# Nanobody replacements against a DUF6572 protein

The target is a DUF6572 domain-containing protein from Gammaproteobacteria, possibly a single domain of it.

Target sequence: MSIEQIEVIDAIGIDKETNEVVLTISDHLPWDDEHMFLLQDKLNTYLEFIESEQLNDVYPEALNRSVRINITCAYELSEFAFEFVQNVKNLGVNLTYDVLKS

The binding site is mostly helical, mixing acidic, polar and hydrophobic side chains. The binder is a 119-residue nanobody with three variable loops, CDR1 to CDR3.

Starting binder: QVQLQESGGGLVQSGGSLRLSCAASRNKLLFRSMGWYRQAPGNQRELVASIDLFGDTDYVDSVKGRFTISRDIAENTVYLQMNSLNPEDTAVYYCKGYIYASGGYYDYWGKGTQVTVSS

Structure prediction before any mutation:
Amino acid sequence: MSIEQIEVIDAIGIDKETNEVVLTISDHLPWDDEHMFLLQDKLNTYLEFIESEQLNDVYPEALNRSVRINITCAYELSEFAFEFVQNVKNLGVNLTYDVLKS
Amino acid sequence: QVQLQESGGGLVQSGGSLRLSCAASRNKLLFRSMGWYRQAPGNQRELVASIDLFGDTDYVDSVKGRFTISRDIAENTVYLQMNSLNPEDTAVYYCKGYIYASGGYYDYWGKGTQVTVSS
Repeated sequence: MSIEQIEVIDAIGIDKETNEVVLTISDHLPWDDEHMFLLQDKLNTYLEFIESEQLNDVYPEALNRSVRINITCAYELSEFAFEFVQNVKNLGVNLTYDVLKS
Repeated sequence: QVQLQESGGGLVQSGGSLRLSCAASRNKLLFRSMGWYRQAPGNQRELVASIDLFGDTDYVDSVKGRFTISRDIAENTVYLQMNSLNPEDTAVYYCKGYIYASGGYYDYWGKGTQVTVSS
């Protein structure tokens, strides 16, 4: 599963250092305009999953934990993508990213 | 459910200015685009201005140079700065948001705010 399946939660796990539930977006795409639209739509799926309590039904270990969305990226973020992520964080979304090494 | 709320309408003299605001009140969901439409009595609702994720804008010819649309992603808000208003701008102004949510793409509309320009 990846960012191209905008209705799918790609992975769910626990970050043992922070005790957060982490919902991971698997992002294999180079950064361009179409990728930015996909990321926006994918984030909405994740945000709705968190808000609707579906997370607790599917993953009971999420009860009483903070939730974080992490984007695991194959490519370094463009300047626009970086600014977009910062704007989404400023909206109040607990959002992080990392970039995979080859 | 997404809910859009307009503010900033009112009565203003010809040549005056108003600033409209539209905020998504439900939550943190992200809009692909947002825009302003207007409807005067006896007319169809028409596009005034739109702005997308990248900040690209579109305007109806009659408002170019007078109106400016802008967007603040961090506040989930769209604005319409309306300068050099004339009586032909009198209308109800509606906010629209285009969004992916709940497995589909939807247009959401605000309830509208009245703008009245007196001569």

Numbering runs sequentially along each chain rather than by an antibody scheme. Every structure and binding effect here is computed, not measured. Each mutant is compared with the template, the best design so far. Replaced residues always belong to the binder, and their contact partners to the target.

## Arg32Lys and Ala101Asp

Problem: Arg32 in CDR1 rests on Phe37 and forms a salt bridge with Asp41, while Ala101 in CDR3 grazes Glu48. Is the binder predicted to bind better with Arg32Lys and Ala101Asp?

Solution: No, far worse, with no reliable pose. Lysine keeps the charge but lacks arginine's broad hydrogen-bonding tip, and aspartate may repel Glu48. Either could be responsible.

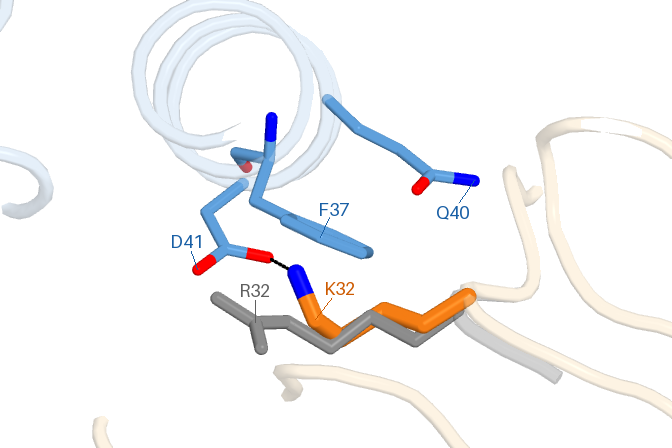
Arg32Lys near Phe37, Gln40 and Asp41, with the old side chain gray, the new one orange and target residues blue. These views use one predicted model apiece and draw its polar contacts as dashes; the text follows the consensus of the predictions, so the two can differ.

## Tyr100Asp and Ser102Pro

Problem: In CDR3, Tyr100 lies against Ile6 and Asp41 and hydrogen-bonds to Glu7 and, through its backbone, Asn44. Ser102's side chain and backbone both bond to Glu48. Would one anticipate weaker predicted binding with Tyr100Asp and Ser102Pro?

Solution: Yes, much weaker binding is predicted, and the model cannot place the binder with confidence. Aspartate probably suits the acidic surroundings poorly, and proline cannot donate either of serine's hydrogen bonds.

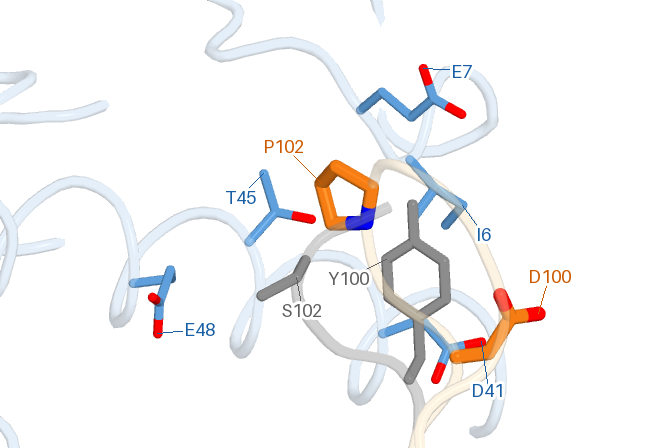
Tyr100Asp and Ser102Pro near Ile6, Glu7, Asp41 and Glu48.

## Arg32Ala

Problem: Arg32 contacts Phe37 and Asp41. Is the Arg32Ala mutant expected to keep, gain or lose binding?

Solution: It is likely to lose a great deal. Alanine only brushes Phe37 and Gln40. This lone replacement suggests that arginine's packing and salt bridge matter greatly.

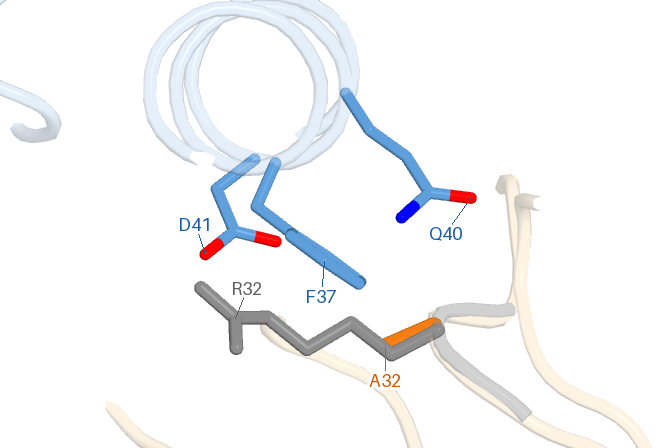
Arg32Ala near Phe37, Gln40 and Asp41.

## Phe31Ile and Tyr105Lys

Problem: Phe31 in CDR1 scarcely meets Gln40, while Tyr105 in CDR3 leans on Asp41 and hydrogen-bonds to it. Do Phe31Ile and Tyr105Lys bring about stronger predicted binding?

Solution: No, predicted binding weakens sharply, and no dependable pose emerges. Although lysine could pair with Asp41, the loops may need one or both aromatic rings for their shape.

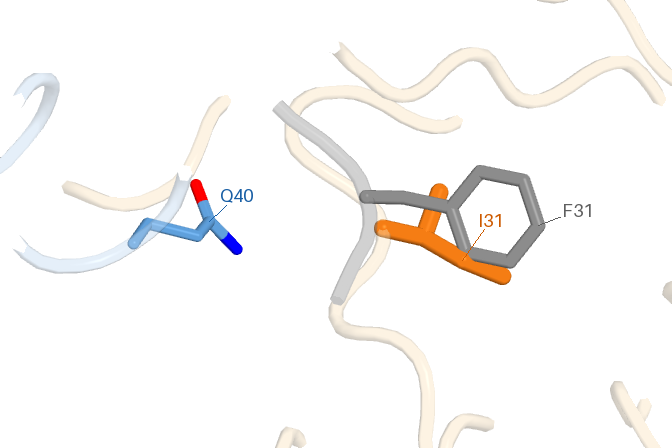
Phe31Ile near Gln40.

## Arg32Ser

Problem: Arg32 covers Phe37 and pairs with Asp41. Does the modelled binder bind better with Arg32Ser?

Solution: No, worse. Serine finds a hydrogen bond to Gln40, which may explain why it costs less than alanine, but it restores neither of arginine's contacts.

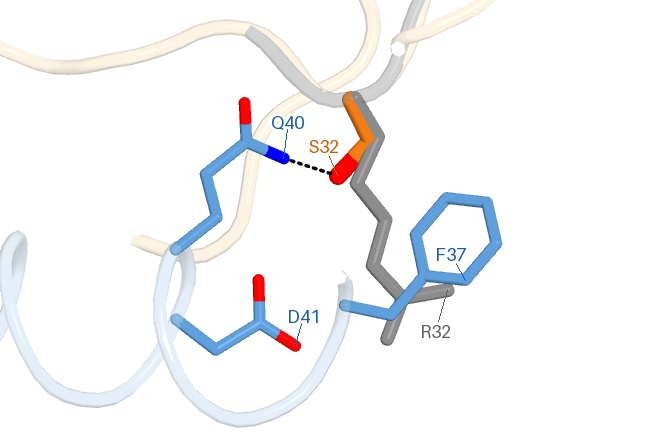
Arg32Ser near Phe37, Gln40 and Asp41.

## Asn27Arg and Ala101Glu

Problem: Asn27 in CDR1 lightly touches Glu51, as Ala101 does Glu48. Would one anticipate weaker computed binding with Asn27Arg and Ala101Glu?

Solution: Yes, weaker binding is predicted. Arg27 merely skims Leu91, and Glu101 sits close to Glu48. The binder's Ile99 gains packing on Asn44, but its Lys28 leaves Leu91 and its Leu29 leaves Asn44 and Leu47. Charge repulsion and the disturbed CDR1 may both contribute.

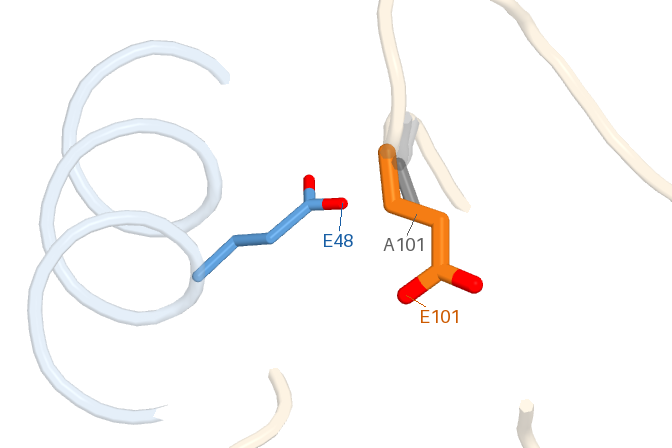
Ala101Glu near Glu48.

## Leu29Ile and Arg32Ser

Problem: Leu29 in CDR1 rests against Asn44, Leu47 and Glu48, and Arg32 against Phe37 and Asp41. With Leu29Ile and Arg32Ser, is binding expected to hold, rise or fall?

Solution: It is likely to fall steeply, and the pose is uncertain. Arg32Ser alone does less harm, so isoleucine, branched close to the backbone, probably adds strain in this setting.

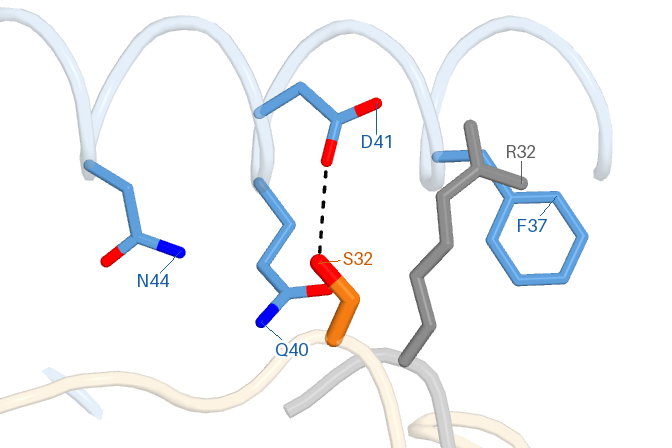
Arg32Ser near Phe37, Gln40, Asp41 and Asn44.

## Leu29Ala and Ala101Leu

Problem: Leu29 lies along Asn44, Leu47 and Glu48, while Ala101 hardly reaches Glu48. Do Leu29Ala and Ala101Leu produce stronger computed binding?

Solution: Yes, stronger binding is predicted, and this mutant becomes the template. Ala29 only grazes Asn44, but Leu101 packs against Glu48, and the binder's Ile99 against Asn44. Shrinking one loop may make room for the other to add uncharged bulk, though neither replacement is tested alone.

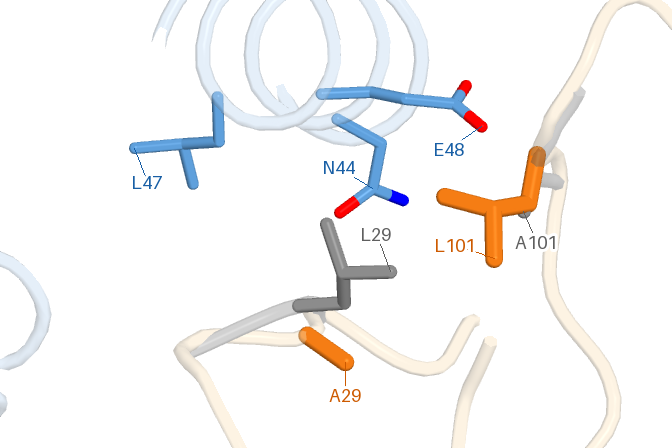
Leu29Ala and Ala101Leu near Asn44, Leu47 and Glu48.

## Phe31Asp and Tyr105Leu

Problem: Phe31 now bonds to Gln40 through its backbone, and Tyr105 still holds Asp41. Is binding predicted to improve with Phe31Asp and Tyr105Leu?

Solution: No, it is predicted to be far worse, without a trustworthy pose. Aspartate adds negative charge near an acidic site, and leucine gives up tyrosine's ring and hydroxyl. Loop shape may also suffer.

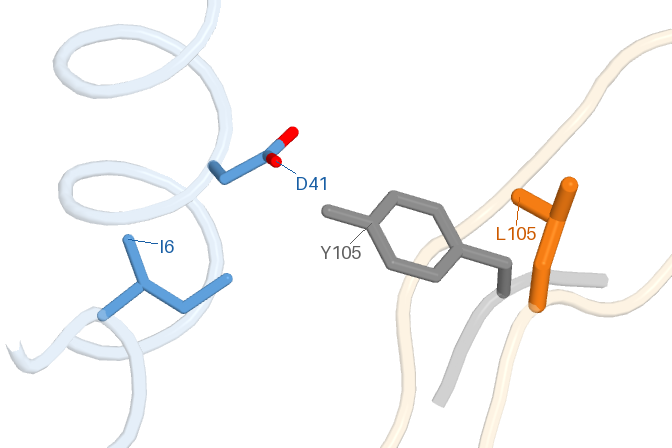
Tyr105Leu near Ile6 and Asp41, with the mutant laid onto the template's pose.

## Leu30Phe and Tyr105Leu

Problem: Leu30 in CDR1 nestles among Gln40, Leu43, Asn44 and Val88, its backbone bonding to Asn44, and Tyr105 engages Asp41. Would one anticipate weaker predicted binding with Leu30Phe and Tyr105Leu?

Solution: Yes, far weaker binding is expected, with no convincing pose. Phenylalanine may crowd leucine's niche, but Tyr105Leu, shared with the previous mutant, could equally be the cause.

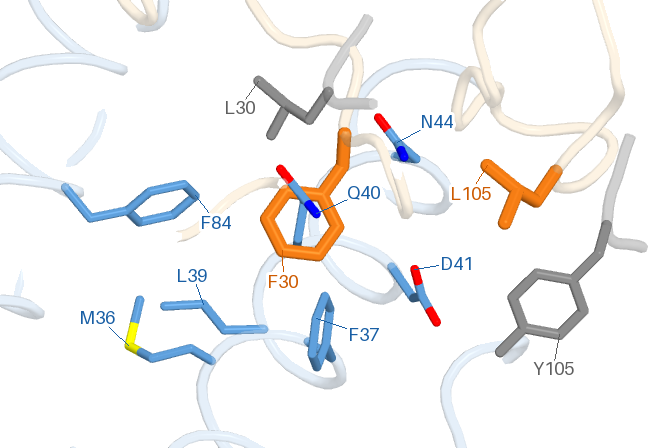
Leu30Phe and Tyr105Leu near Gln40, Asp41, Asn44 and Phe84, with the mutant laid onto the template's pose.

## Leu53Met and Tyr106Arg

Problem: Leu53 in CDR2 sits against Met36, Phe37, Gln40, Phe80 and Phe84, while Tyr106 in CDR3 has no lasting target contact. With Leu53Met and Tyr106Arg, is the mutant expected to keep, gain or lose binding?

Solution: It is likely to gain, and it becomes the template. Met53 keeps all those partners except Phe80, and Arg106 makes no steady contact. The contacts do not explain the gain, though methionine's flexibility or arginine's distant attraction to the acidic target might help.

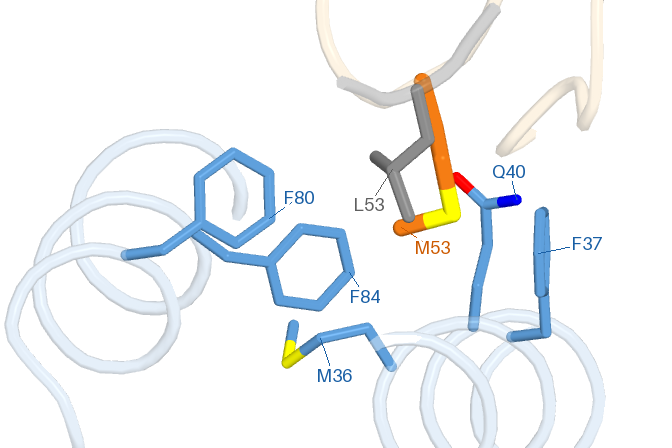
Leu53Met near Met36, Phe37, Gln40, Phe80 and Phe84.

## Lys28Ile

Problem: Lys28 in CDR1 touches Gly92 and Val93 and hydrogen-bonds to the Gly92 backbone. Does Lys28Ile bring about stronger predicted binding?

Solution: Yes, stronger binding is predicted, and the replacement joins the template. Ile28 itself only brushes Leu91, but its neighbors' contacts shift. The binder's Asn27 bonds to the Val88 backbone and packs on Leu91, and its Ala29 backbone bonds to Gln40. Its Leu30 loses packing with Gln40, Asn44 and Val88. The benefit seems to come from reseating the loop.

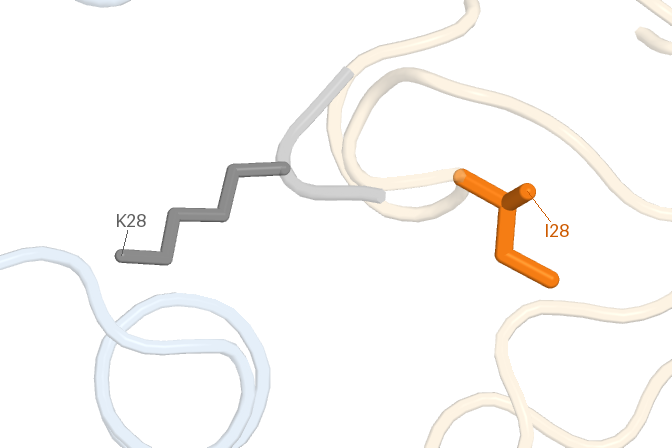
Lys28Ile, with the old binder laid onto the new pose and no target residue close enough to draw.

## Tyr105Phe

Problem: Tyr105 both presses on Asp41 and hydrogen-bonds to it. Does the modelled binder bind better with Tyr105Phe?

Solution: No, about the same, so the template keeps tyrosine. Phenylalanine loses the bond and scarcely touches Asp41. The hydroxyl therefore appears dispensable, although the ring may still matter.

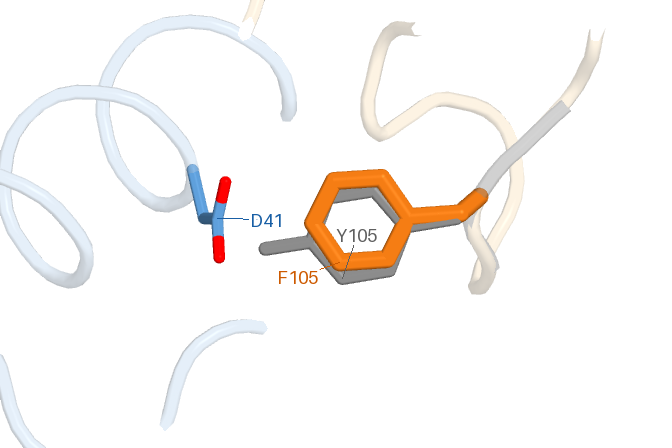
Tyr105Phe near Asp41.

## Arg32Tyr and Ser102Glu

Problem: Besides its Phe37 packing and Asp41 salt bridge, Arg32 now hydrogen-bonds to Gln40 and the Phe37 backbone. Ser102 bonds to Glu48. Would one anticipate weaker computed binding with Arg32Tyr and Ser102Glu?

Solution: Yes, weaker binding is predicted. Tyr32 rests on Phe37 and its backbone bonds to Gln40, but the salt bridge is gone. Glu102 keeps the backbone bond to Glu48 while bringing a like charge close. These changes probably outweigh new packing between the binder's Ile73 and Leu91.

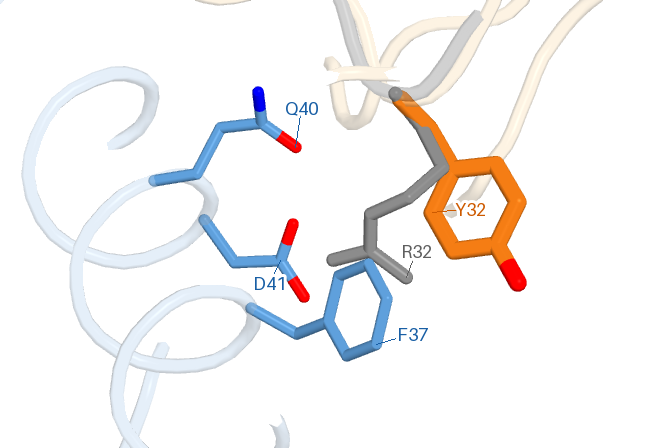
Arg32Tyr near Phe37, Gln40 and Asp41.

## Phe54Gln and Tyr100Glu

Problem: Phe54 in CDR2 lies against Asp33, Met36, Phe37 and Phe80, while Tyr100 engages Ile6, Glu7, Asp41 and Asn44. With Phe54Gln and Tyr100Glu, is binding expected to hold, rise or fall?

Solution: It is likely to fall greatly, with no reliable placement. Glutamine probably covers the hydrophobic patch poorly, and glutamate would face two acidic residues.

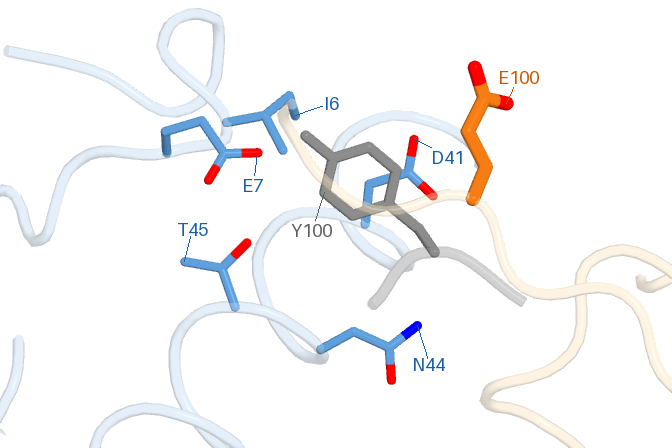
Tyr100Glu near Ile6, Glu7, Asp41 and Asn44, with the mutant laid onto the template's pose.

## Leu30Gly and Tyr100Gln

Problem: Leu30 rests on Leu43 and its backbone bonds to Asn44, while Tyr100 spans Ile6, Glu7, Asp41 and Asn44. Do Leu30Gly and Tyr100Gln produce stronger computed binding?

Solution: No, computed binding weakens severely, and the pose is unresolved. Glycine removes packing and may loosen CDR1. Glutamine is neutral, so any harm at position 100 may reflect the lost ring.

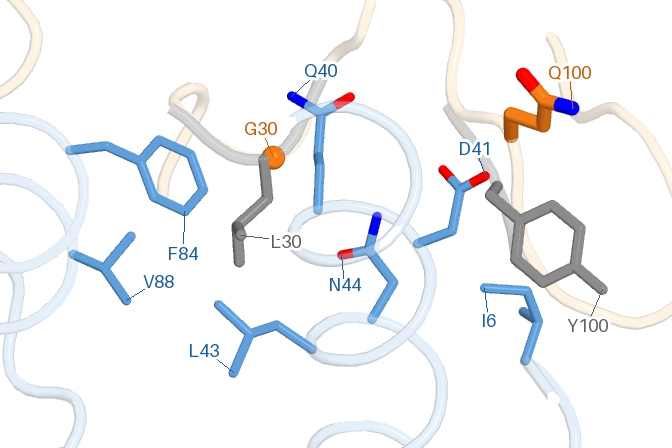
Leu30Gly and Tyr100Gln near Ile6, Asp41, Leu43 and Asn44, with the mutant laid onto the template's pose.

## The final design

The best design carries Lys28Ile, Leu29Ala, Leu53Met, Ala101Leu and Tyr106Arg. It is predicted to bind far better than the starting binder, with a confidently modelled interface.

Final binder: QVQLQESGGGLVQSGGSLRLSCAASRNIALFRSMGWYRQAPGNQRELVASIDMFGDTDYVDSVKGRFTISRDIAENTVYLQMNSLNPEDTAVYYCKGYIYLSGGYRDYWGKGTQVTVSS

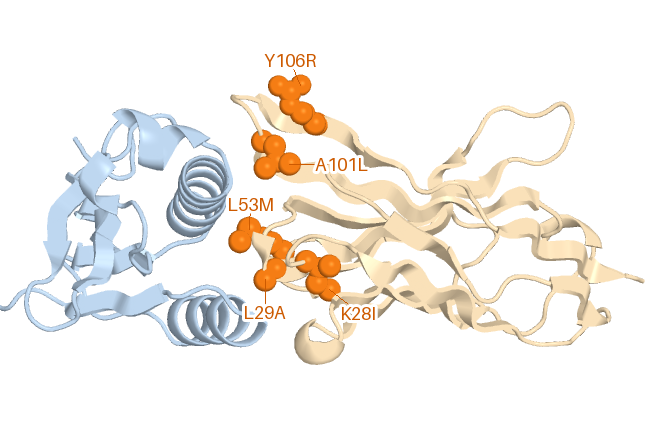
The final complex, with the target pale blue, the binder pale orange and side chains that differ from the start as orange spheres.

## What this target wants

The predictions most clearly favor arginine at binder position 32, reaching the target's Phe37, Gln40 and Asp41. They also favor keeping the binder's Leu30 against Leu43, Phe54 on the hydrophobic patch, Tyr100 beside Glu7 and Asp41, Ser102 bonded to Glu48, and the ring of Phe31, although these are only tested in pairs. At position 105, tyrosine and phenylalanine both serve.

Predicted gains come with isoleucine at 28, with small Ala29 paired with bulkier Leu101, and with flexible Met53 paired with Arg106. The predictions argue against shortening Arg32, stripping the aromatic rings, or placing acidic side chains at binder positions 100 to 102, which face the target's Glu7, Asp41 and Glu48.